Researcher: The target is a flavodoxin-like domain-containing protein from Bacteria.
Target sequence: MKTKIILTALTAMMITHDGLNAQTAKAPKKMLVAYFSHSGNTRTVAEQIREATGADIFEIEPAAAYPTNYQAVVDQAKKEVNSGFKPALKSKPENLGKYDIIFVGSPCWWYTIAPPVATFLSSYDLSGKTIAPFMTHEGSRMGHSEADIKKLCAGATLLPGLPVRGGSVQEAAPEVAKWLRRIGVIE
Starting binder sequence: MKEKFTEEELKNAKKFLKENIEYFDENGDPKGEPIVSGDSDEKEKKRFLRVLKYVFLENGEEFLELLK

Folding the sequences together gives this model.
Amino acid sequence: MKTKIILTALTAMMITHDGLNAQTAKAPKKMLVAYFSHSGNTRTVAEQIREATGADIFEIEPAAAYPTNYQAVVDQAKKEVNSGFKPALKSKPENLGKYDIIFVGSPCWWYTIAPPVATFLSSYDLSGKTIAPFMTHEGSRMGHSEADIKKLCAGATLLPGLPVRGGSVQEAAPEVAKWLRRIGVIE
Amino acid sequence: MKEKFTEEELKNAKKFLKENIEYFDENGDPKGEPIVSGDSDEKEKKRFLRVLKYVFLENGEEFLELLK
């Protein structure tokens, strides 16, 4: 229909919003990739999204670093996730309000987003924004992350998320591009 | 012996298994997926899983009872 063609050019006067809305909807969306990465895998995917979209990028960093020992991270993450603890962050993005689309990246920790990402999402009014989540995982895919993000950002539009296996992130750019096309961010 | 585990690792692994037994099968392997995944030091993660497996097998009756 709507794009049945150039018919649009001729029916634009009716208002079918085609010309207006298409130009406005296709006008440059301002985009941010905000992510937490513990060992670099989520950062690799975030950079692939930035390269494919031209988005700005922001690393979500907890003020107190997680331990380097794996068991210590696993134990601390469980306690924090189960209690809803939101660690303080080192910094905040400038001018977050300018962005139309925010990609939000996290490792899958105990089947959901990592606590610093929960801090980021709960620290700002994201009403009216579009959020596109991406998760690095070793089998849990998105886990419960989409539901948890929706609770933290009830006024935002949540797009279908992208799960990427942590062991495969270096080769994920084609999968990232396919996802970005599927959610309508790139052609 | 290929690898020795420290007393601290063994103690911590036993505690971890008791507190998280629902995520492991009867063989002491994680059920289908890593518990914390996606963005971890792979060498550290693999060592921890080996410590957990070792401790599970050394204490099998205790952990099999917890799985009930």
Structures and binding outcomes here are all computed, so nothing below is an experimental finding.

Researcher: My supervisor wants this checked: is the version with I35L and S37G a better binder than the working design, which for now is the start? Both positions are in the loop between the binder's helices. I35 packs against the target's W110. S37 pairs backbone to backbone with the target's C108, and its side chain hydrogen-bonds to the backbone of E138.

Modeller: Yes, it's the predicted better binder, and both mutations carry forward. L35 now pairs with W110 through the backbone and packs on W110 and Y111, while G37 only brushes its neighbours. Leucine's nonpolar side chain probably suits those aromatic rings, but the pair can't show which mutation helps.

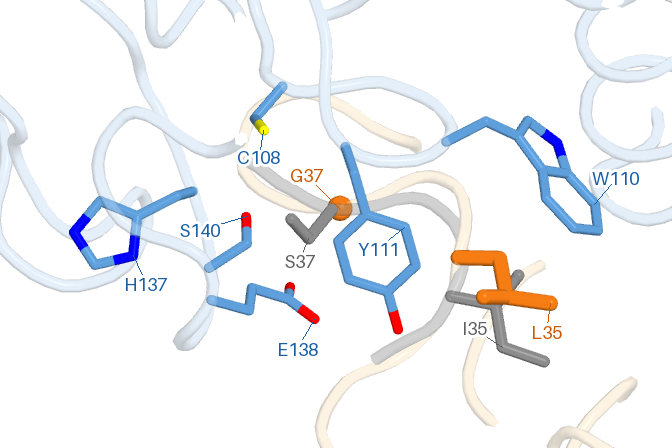
I35L and S37G near the target's W110, Y111, C108 and E138, with old side chains gray, new ones orange and target residues blue. Here and below, any dashes link polar atoms that lie close in one sampled model; the text counts only contacts that most of the models share.

Researcher: I'm deciding whether to order the variant with A13E and Y23I, both in helix 1. A13 just grazes the target's Q71, and Y23 packs on W110. Does it bind better or worse than the working design?

Modeller: Worse; predicted binding drops by a lot, so neither mutation is kept. The model gives no dependable placement for this variant, so its new contacts can't be read. Isoleucine has no aromatic ring to set against W110, which may matter, but A13E could equally be to blame.

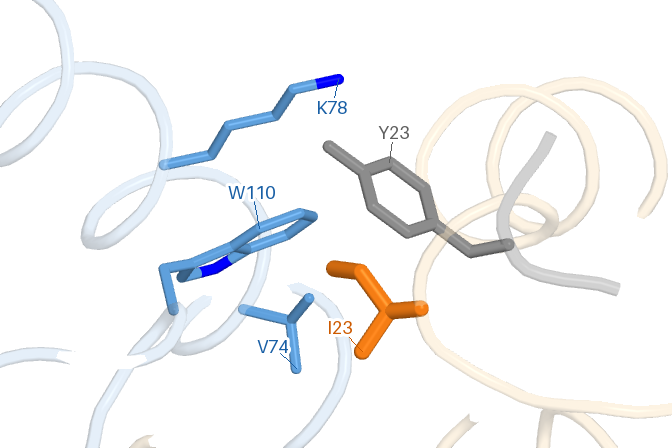
Y23I laid onto the earlier design's pose, near the target's V74, K78 and W110.

Researcher: Does F48L strengthen how the binder holds onto the target? F48 is in helix 2 and packs on the target's Y70 and Q71.

Modeller: No, binding is predicted to get weaker, and F48 stays. L48 still packs on Y70 and Q71, and N12 loses its backbone hydrogen bond to Q71, though a few contacts appear elsewhere. The likely cost is the aromatic ring, which offers Y70 a broader nonpolar surface than leucine does.

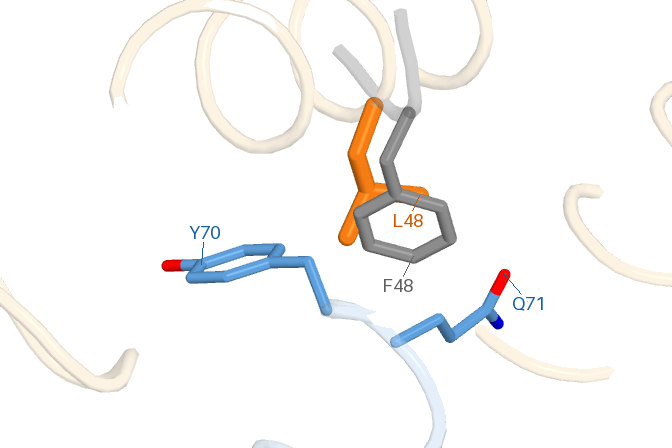
F48L beside the target's Y70 and Q71.

Researcher: Will E33Q with D39N let the binder engage the target more strongly? Both are loop positions. E33 hydrogen-bonds to S140 and to the backbone of E138, G139 and S140. D39 bonds with the side chains of S37, S39 and T42 and with the backbone from H38 to T42.

Modeller: No, less strongly, according to the prediction, and the working design stands. The variant's pose is too uncertain to list new contacts. Both mutations swap a negative charge for a neutral amide, which could weaken those hydrogen bonds, but the pair doesn't say which loss counts.

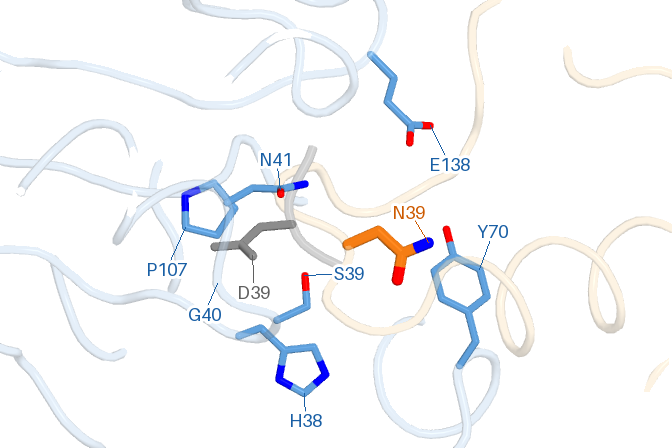
D39N laid onto the earlier design's pose, near the target's H38, S39, G40, N41 and P107.

Researcher: What's the verdict on F16L? F16 is in helix 1 and packs on the target's V74.

Modeller: Neutral: predicted binding is about unchanged, so F16 is retained. L16 touches Q71, V74 and D75 only lightly, while N20 picks up contact with W110. Leucine is also nonpolar, which may be all this spot asks for.

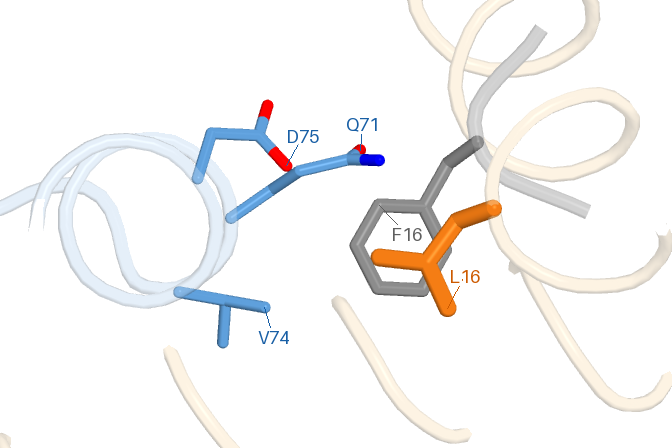
F16L near the target's Q71, V74 and D75.

Researcher: Classify P30L as affinity-enhancing, affinity-reducing or neutral toward the target. P30 is in the loop and has no lasting contact with the target.

Modeller: Affinity-enhancing, by prediction, so L30 joins the working design. L30 doesn't reach the target either. The one new contact is at E44, whose side chain now hydrogen-bonds to the backbone of Y70. The contacts don't explain how a change at position 30 brings the gain.

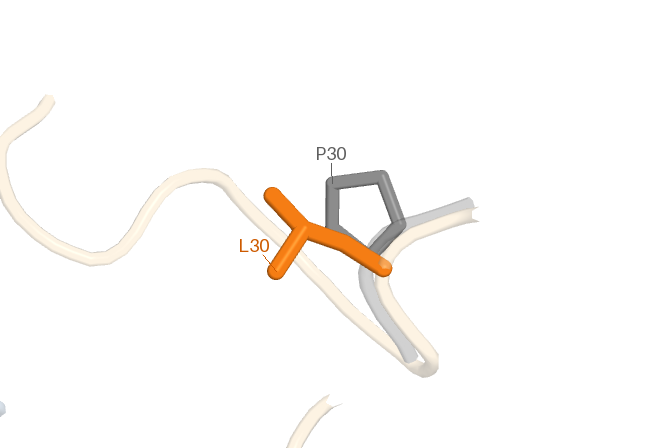
P30L, with no target residue close enough to be drawn.

Researcher: Back to helix 2. I've been asked to check whether F48H is a better binder than the working design. F48 still packs on the target's Y70 and Q71.

Modeller: No, it's the poorer binder in the prediction, and F48 stays. H48 keeps both contacts and even adds a hydrogen bond to Q71. Histidine does have a ring, but a smaller and more polar one, so the extra bond may not repay the lost nonpolar surface.

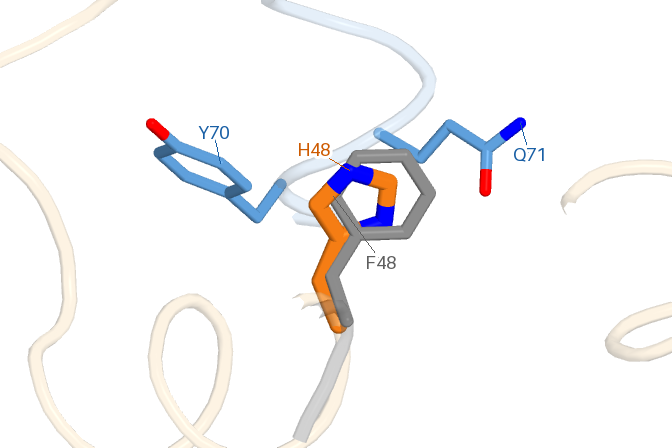
F48H beside the target's Y70 and Q71.

Researcher: I'm also weighing an order for F48I, which puts a branched nonpolar side chain against the same Y70 and Q71. Better or worse than the working design?

Modeller: Worse, and by a wide margin in the prediction; it isn't carried forward. I48 still packs on both residues, and E44 gains a hydrogen bond to N69, but N12 loses its backbone bond to Q71 and E33 its packing on S140. As with leucine, the missing aromatic ring is the likely cost, though the contacts don't show why isoleucine fares so much worse.

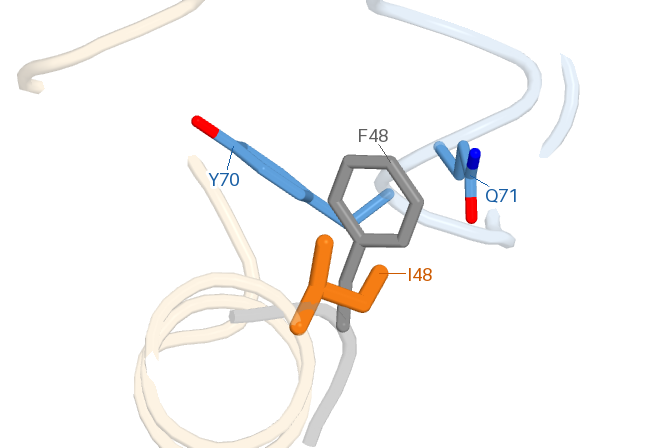
F48I beside the target's Y70 and Q71.

Researcher: Does E42I strengthen the binder's hold? E42 opens helix 2 and sits close to the target's E138, which has the same negative charge.

Modeller: Yes, predicted binding strengthens, and I42 is carried forward. The new side chain only skims E138, and E33 loses its packing on S140. The gain probably comes from removing the repulsion between two negative charges.

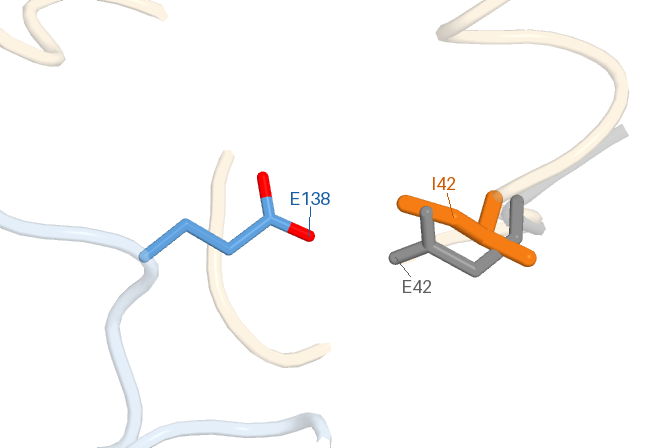
E42I near the target's E138.

Researcher: Will L35V let the binder engage more strongly? L35 now packs on the target's V74 and W110 and pairs with W110 through the backbone.

Modeller: No, far less strongly, the model predicts, so L35 remains. V35 keeps the backbone pairing and packs on W110 and Y111, but it loses V74. Next to it, P34 loses its own backbone pairing with W110 and its packing on W110 and Y111. Valine is shorter than leucine, which may be why V74 is out of reach.

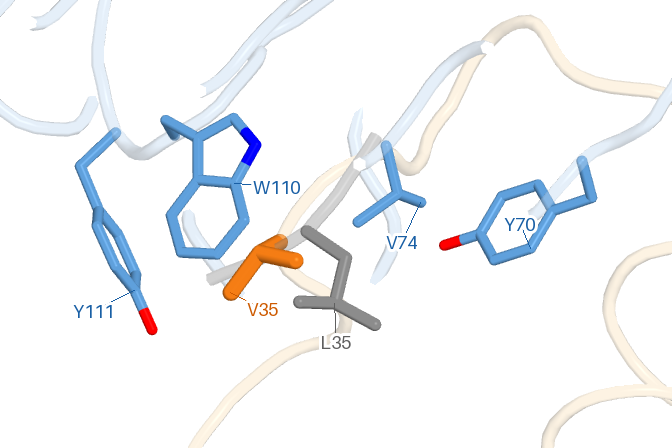
L35V near the target's Y70, V74, W110 and Y111.

Researcher: What's the verdict on L35I with G37F? L35 has the contacts you just described, and G37 lightly touches the strand residues around C108 and T136.

Modeller: Unfavourable, with much weaker predicted binding; both are dropped. I35 keeps only W110. F37 packs widely, on Y70, V73, V74, A77, W109 and W110, yet V36 loses Y70 and V73, and P34 loses W110. The bulky ring may be crowding out its neighbours, but the two mutations can't be separated.

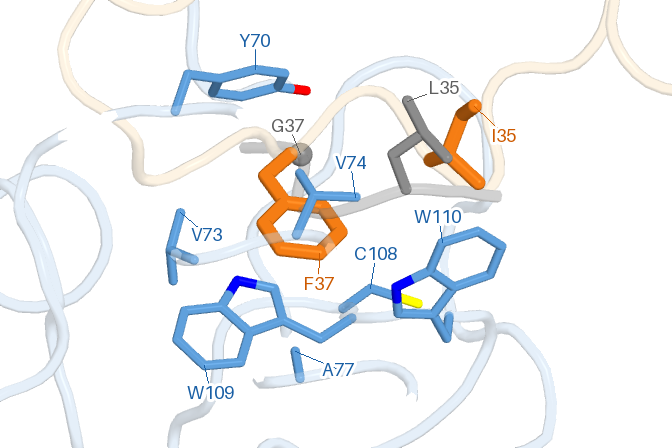
L35I and G37F near the target's Y70, V73, V74, A77, W109 and W110.

Researcher: Classify G38H: enhancing, reducing or neutral? G38 is in the loop, and its backbone hydrogen-bonds to the target's N41.

Modeller: Affinity-reducing, and strongly so in the prediction, so G38 stays. H38 keeps the N41 bond and packs on Y70, but neighbouring D39 loses its hydrogen bond and packing with S37. Glycine has no side chain, so the likely problem is the added bulk in a tight stretch of loop.

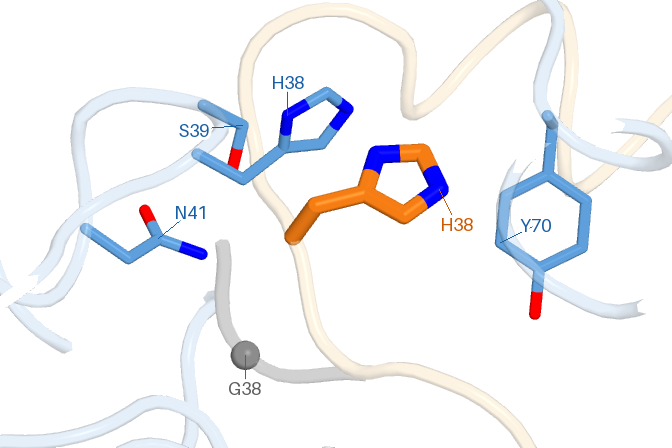
G38H, with the old binder laid onto the new pose, near the target's H38, S39, N41 and Y70.

Researcher: Next to check against the working design is G37S with E44Q. G37 makes only light contact, and E44, in helix 2, hydrogen-bonds to the backbone of the target's Y70. Is the pair a better binder?

Modeller: Yes, it's the better binder by prediction, and both mutations are carried forward, which returns position 37 to its starting residue. S37 pairs with C108 through the backbone, and its side chain bonds to the backbone of E138. Q44 bonds to the backbone of T68 and Y70 and packs on Y70. Small and neutral polar groups seem to suit these exposed backbone sites, though the credit can't be divided.

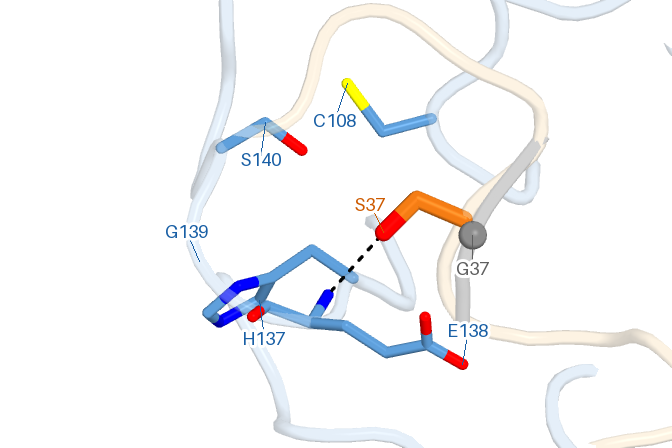
G37S near the target's C108, H137, E138, G139 and S140.

Researcher: I'm deciding on E33H too. In the working design, E33's backbone bonds to the target's Y111, and its side chain packs on E138, G139 and S140, with its charge matching that of E138. Better or worse?

Modeller: Neither; predicted binding is about the same, so E33 is kept. H33 holds the Y111 bond and still packs on G139 and S140, while S37's side chain switches its bond from the backbone of E138 to that of C108. Most of the contact survives without the negative charge, which may be why little changes.

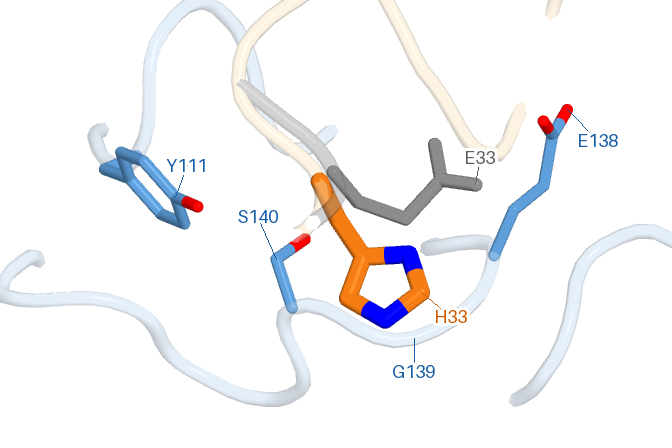
E33H near the target's Y111, E138, G139 and S140.

Researcher: Does D39L strengthen the hold? D39 still has its full set of hydrogen bonds to the target's S37 through T42.

Modeller: No, binding is predicted to become far weaker, and D39 stays. L39 packs only on Y70. The side-chain bonds disappear, and so do nearby ones, including G38's to N41 and E33's to Y111. A nonpolar side chain can't replace a charged one among so many polar partners.

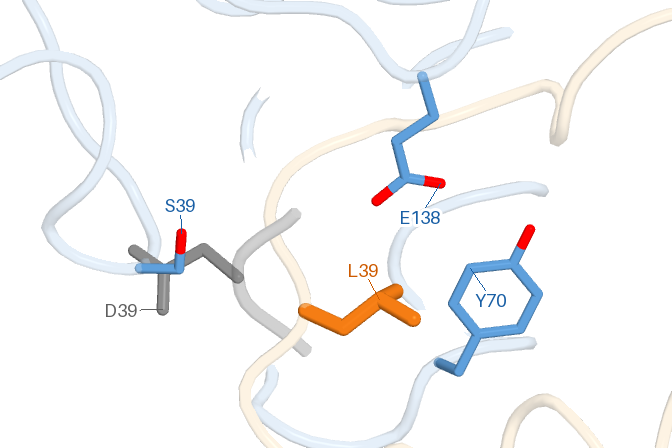
D39L, with the old binder laid onto the new pose, near the target's S39, Y70 and E138.

Researcher: Will E19Q with P34R make the binder engage more strongly? E19, in helix 1, only grazes the target's K78. P34, in the loop, pairs with W110 through the backbone and packs on W110 and Y111.

Modeller: No, far less strongly in the prediction; neither is kept. Q19 has no lasting contact. R34 packs on E138 but gives up the pairing with W110 and both aromatic contacts. A charged side chain probably suits that aromatic patch poorly, though E19Q may contribute.

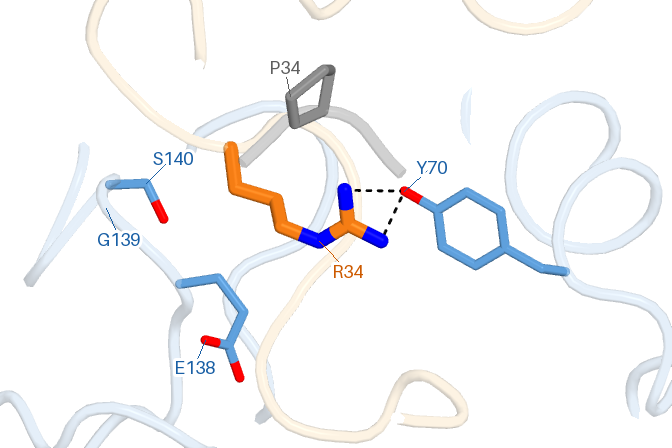
P34R, with the old binder laid onto the new pose, near the target's Y70, E138, G139 and S140.

Researcher: What's the verdict on L35K with F48Y? L35 packs on V74 and W110, and F48 on Y70 and Q71.

Modeller: Unfavourable, with much weaker predicted binding; the working design holds. No trustworthy pose comes out, so the new contacts are unknown. A charged lysine is a likely misfit against nonpolar V74 and W110, but F48Y changes at the same time.

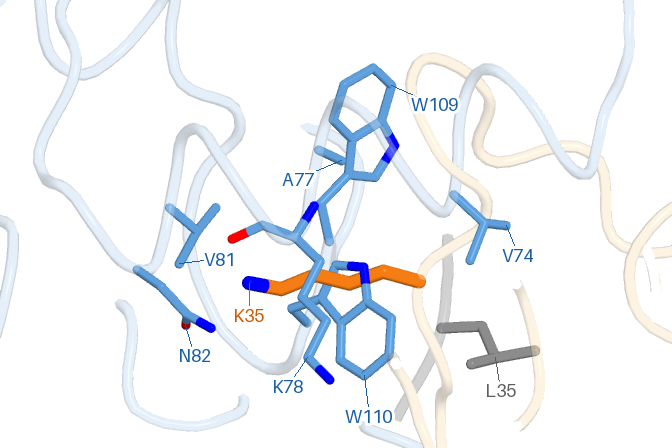
L35K laid onto the earlier design's pose, near the target's V74, A77, W109 and W110.

Researcher: Last, classify P34V with D41I. P34 has the W110 and Y111 contacts, and D41, also in the loop, just touches the target's S39.

Modeller: Affinity-reducing, by a large predicted margin, so both are rejected. V34 keeps the backbone pairing but packs only on Y111, and I41 merely grazes T68. E33 loses its bond to Y111, and S37 its bond to the backbone of E138. Less packing on W110 may be part of the reason, but D41I can't be ruled out.

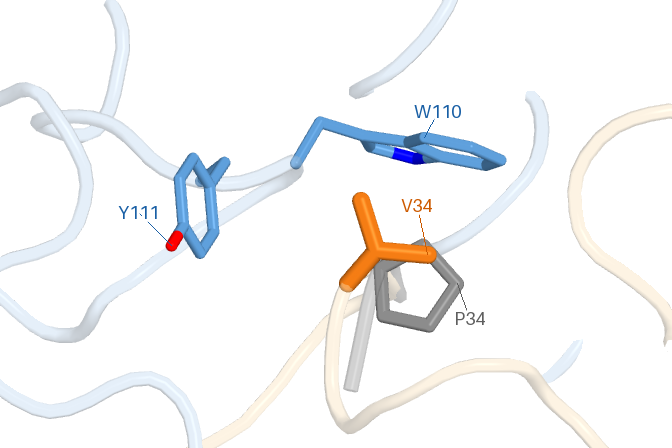
P34V near the target's W110 and Y111.

Researcher: Which design is best overall?

Modeller: The working design as it stood after G37S with E44Q. It differs from the start by P30L, I35L, E42I and E44Q, and is predicted to bind far better.
Final binder sequence: MKEKFTEEELKNAKKFLKENIEYFDENGDLKGEPLVSGDSDIKQKKRFLRVLKYVFLENGEEFLELLK

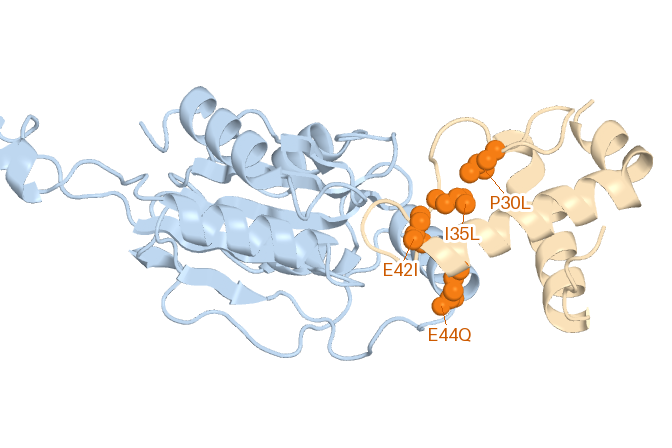
The whole final complex, target pale blue and binder pale orange, with the side chains that differ from the start as orange spheres.

Researcher: So what does this target want from a binder?

Modeller: The predictions favor a loop that reaches the target's strands, braced by two helices. At 39 they favor aspartate, whose charge serves the polar S37 to T42 stretch; leucine there costs a great deal. At 38 they favor glycine, with no added bulk. At 35 they favor leucine against V74 and W110: valine alone is much worse, and isoleucine and lysine also do badly, though alongside other mutations. Proline at 34 looks worth keeping for W110 and Y111, and serine at 37 for C108 and E138, but neither is tested alone.

In helix 2, they favor phenylalanine at 48 over leucine, histidine or isoleucine. Position 42 does better without a negative charge facing E138, while K45 forms a salt bridge with that same residue. Glutamine at 44 looks useful, with the credit shared. Positions 16 and 33 are more forgiving, at least of leucine and histidine respectively. Y23's packing on W110 is probably worth preserving, though its only test is a paired one.

What to avoid, then, is bulk at 38, lost charge at 39, and trading F48's ring for a smaller or more polar side chain. A new contact is not enough by itself: F48H and G38H both gain one and are still predicted to bind less well.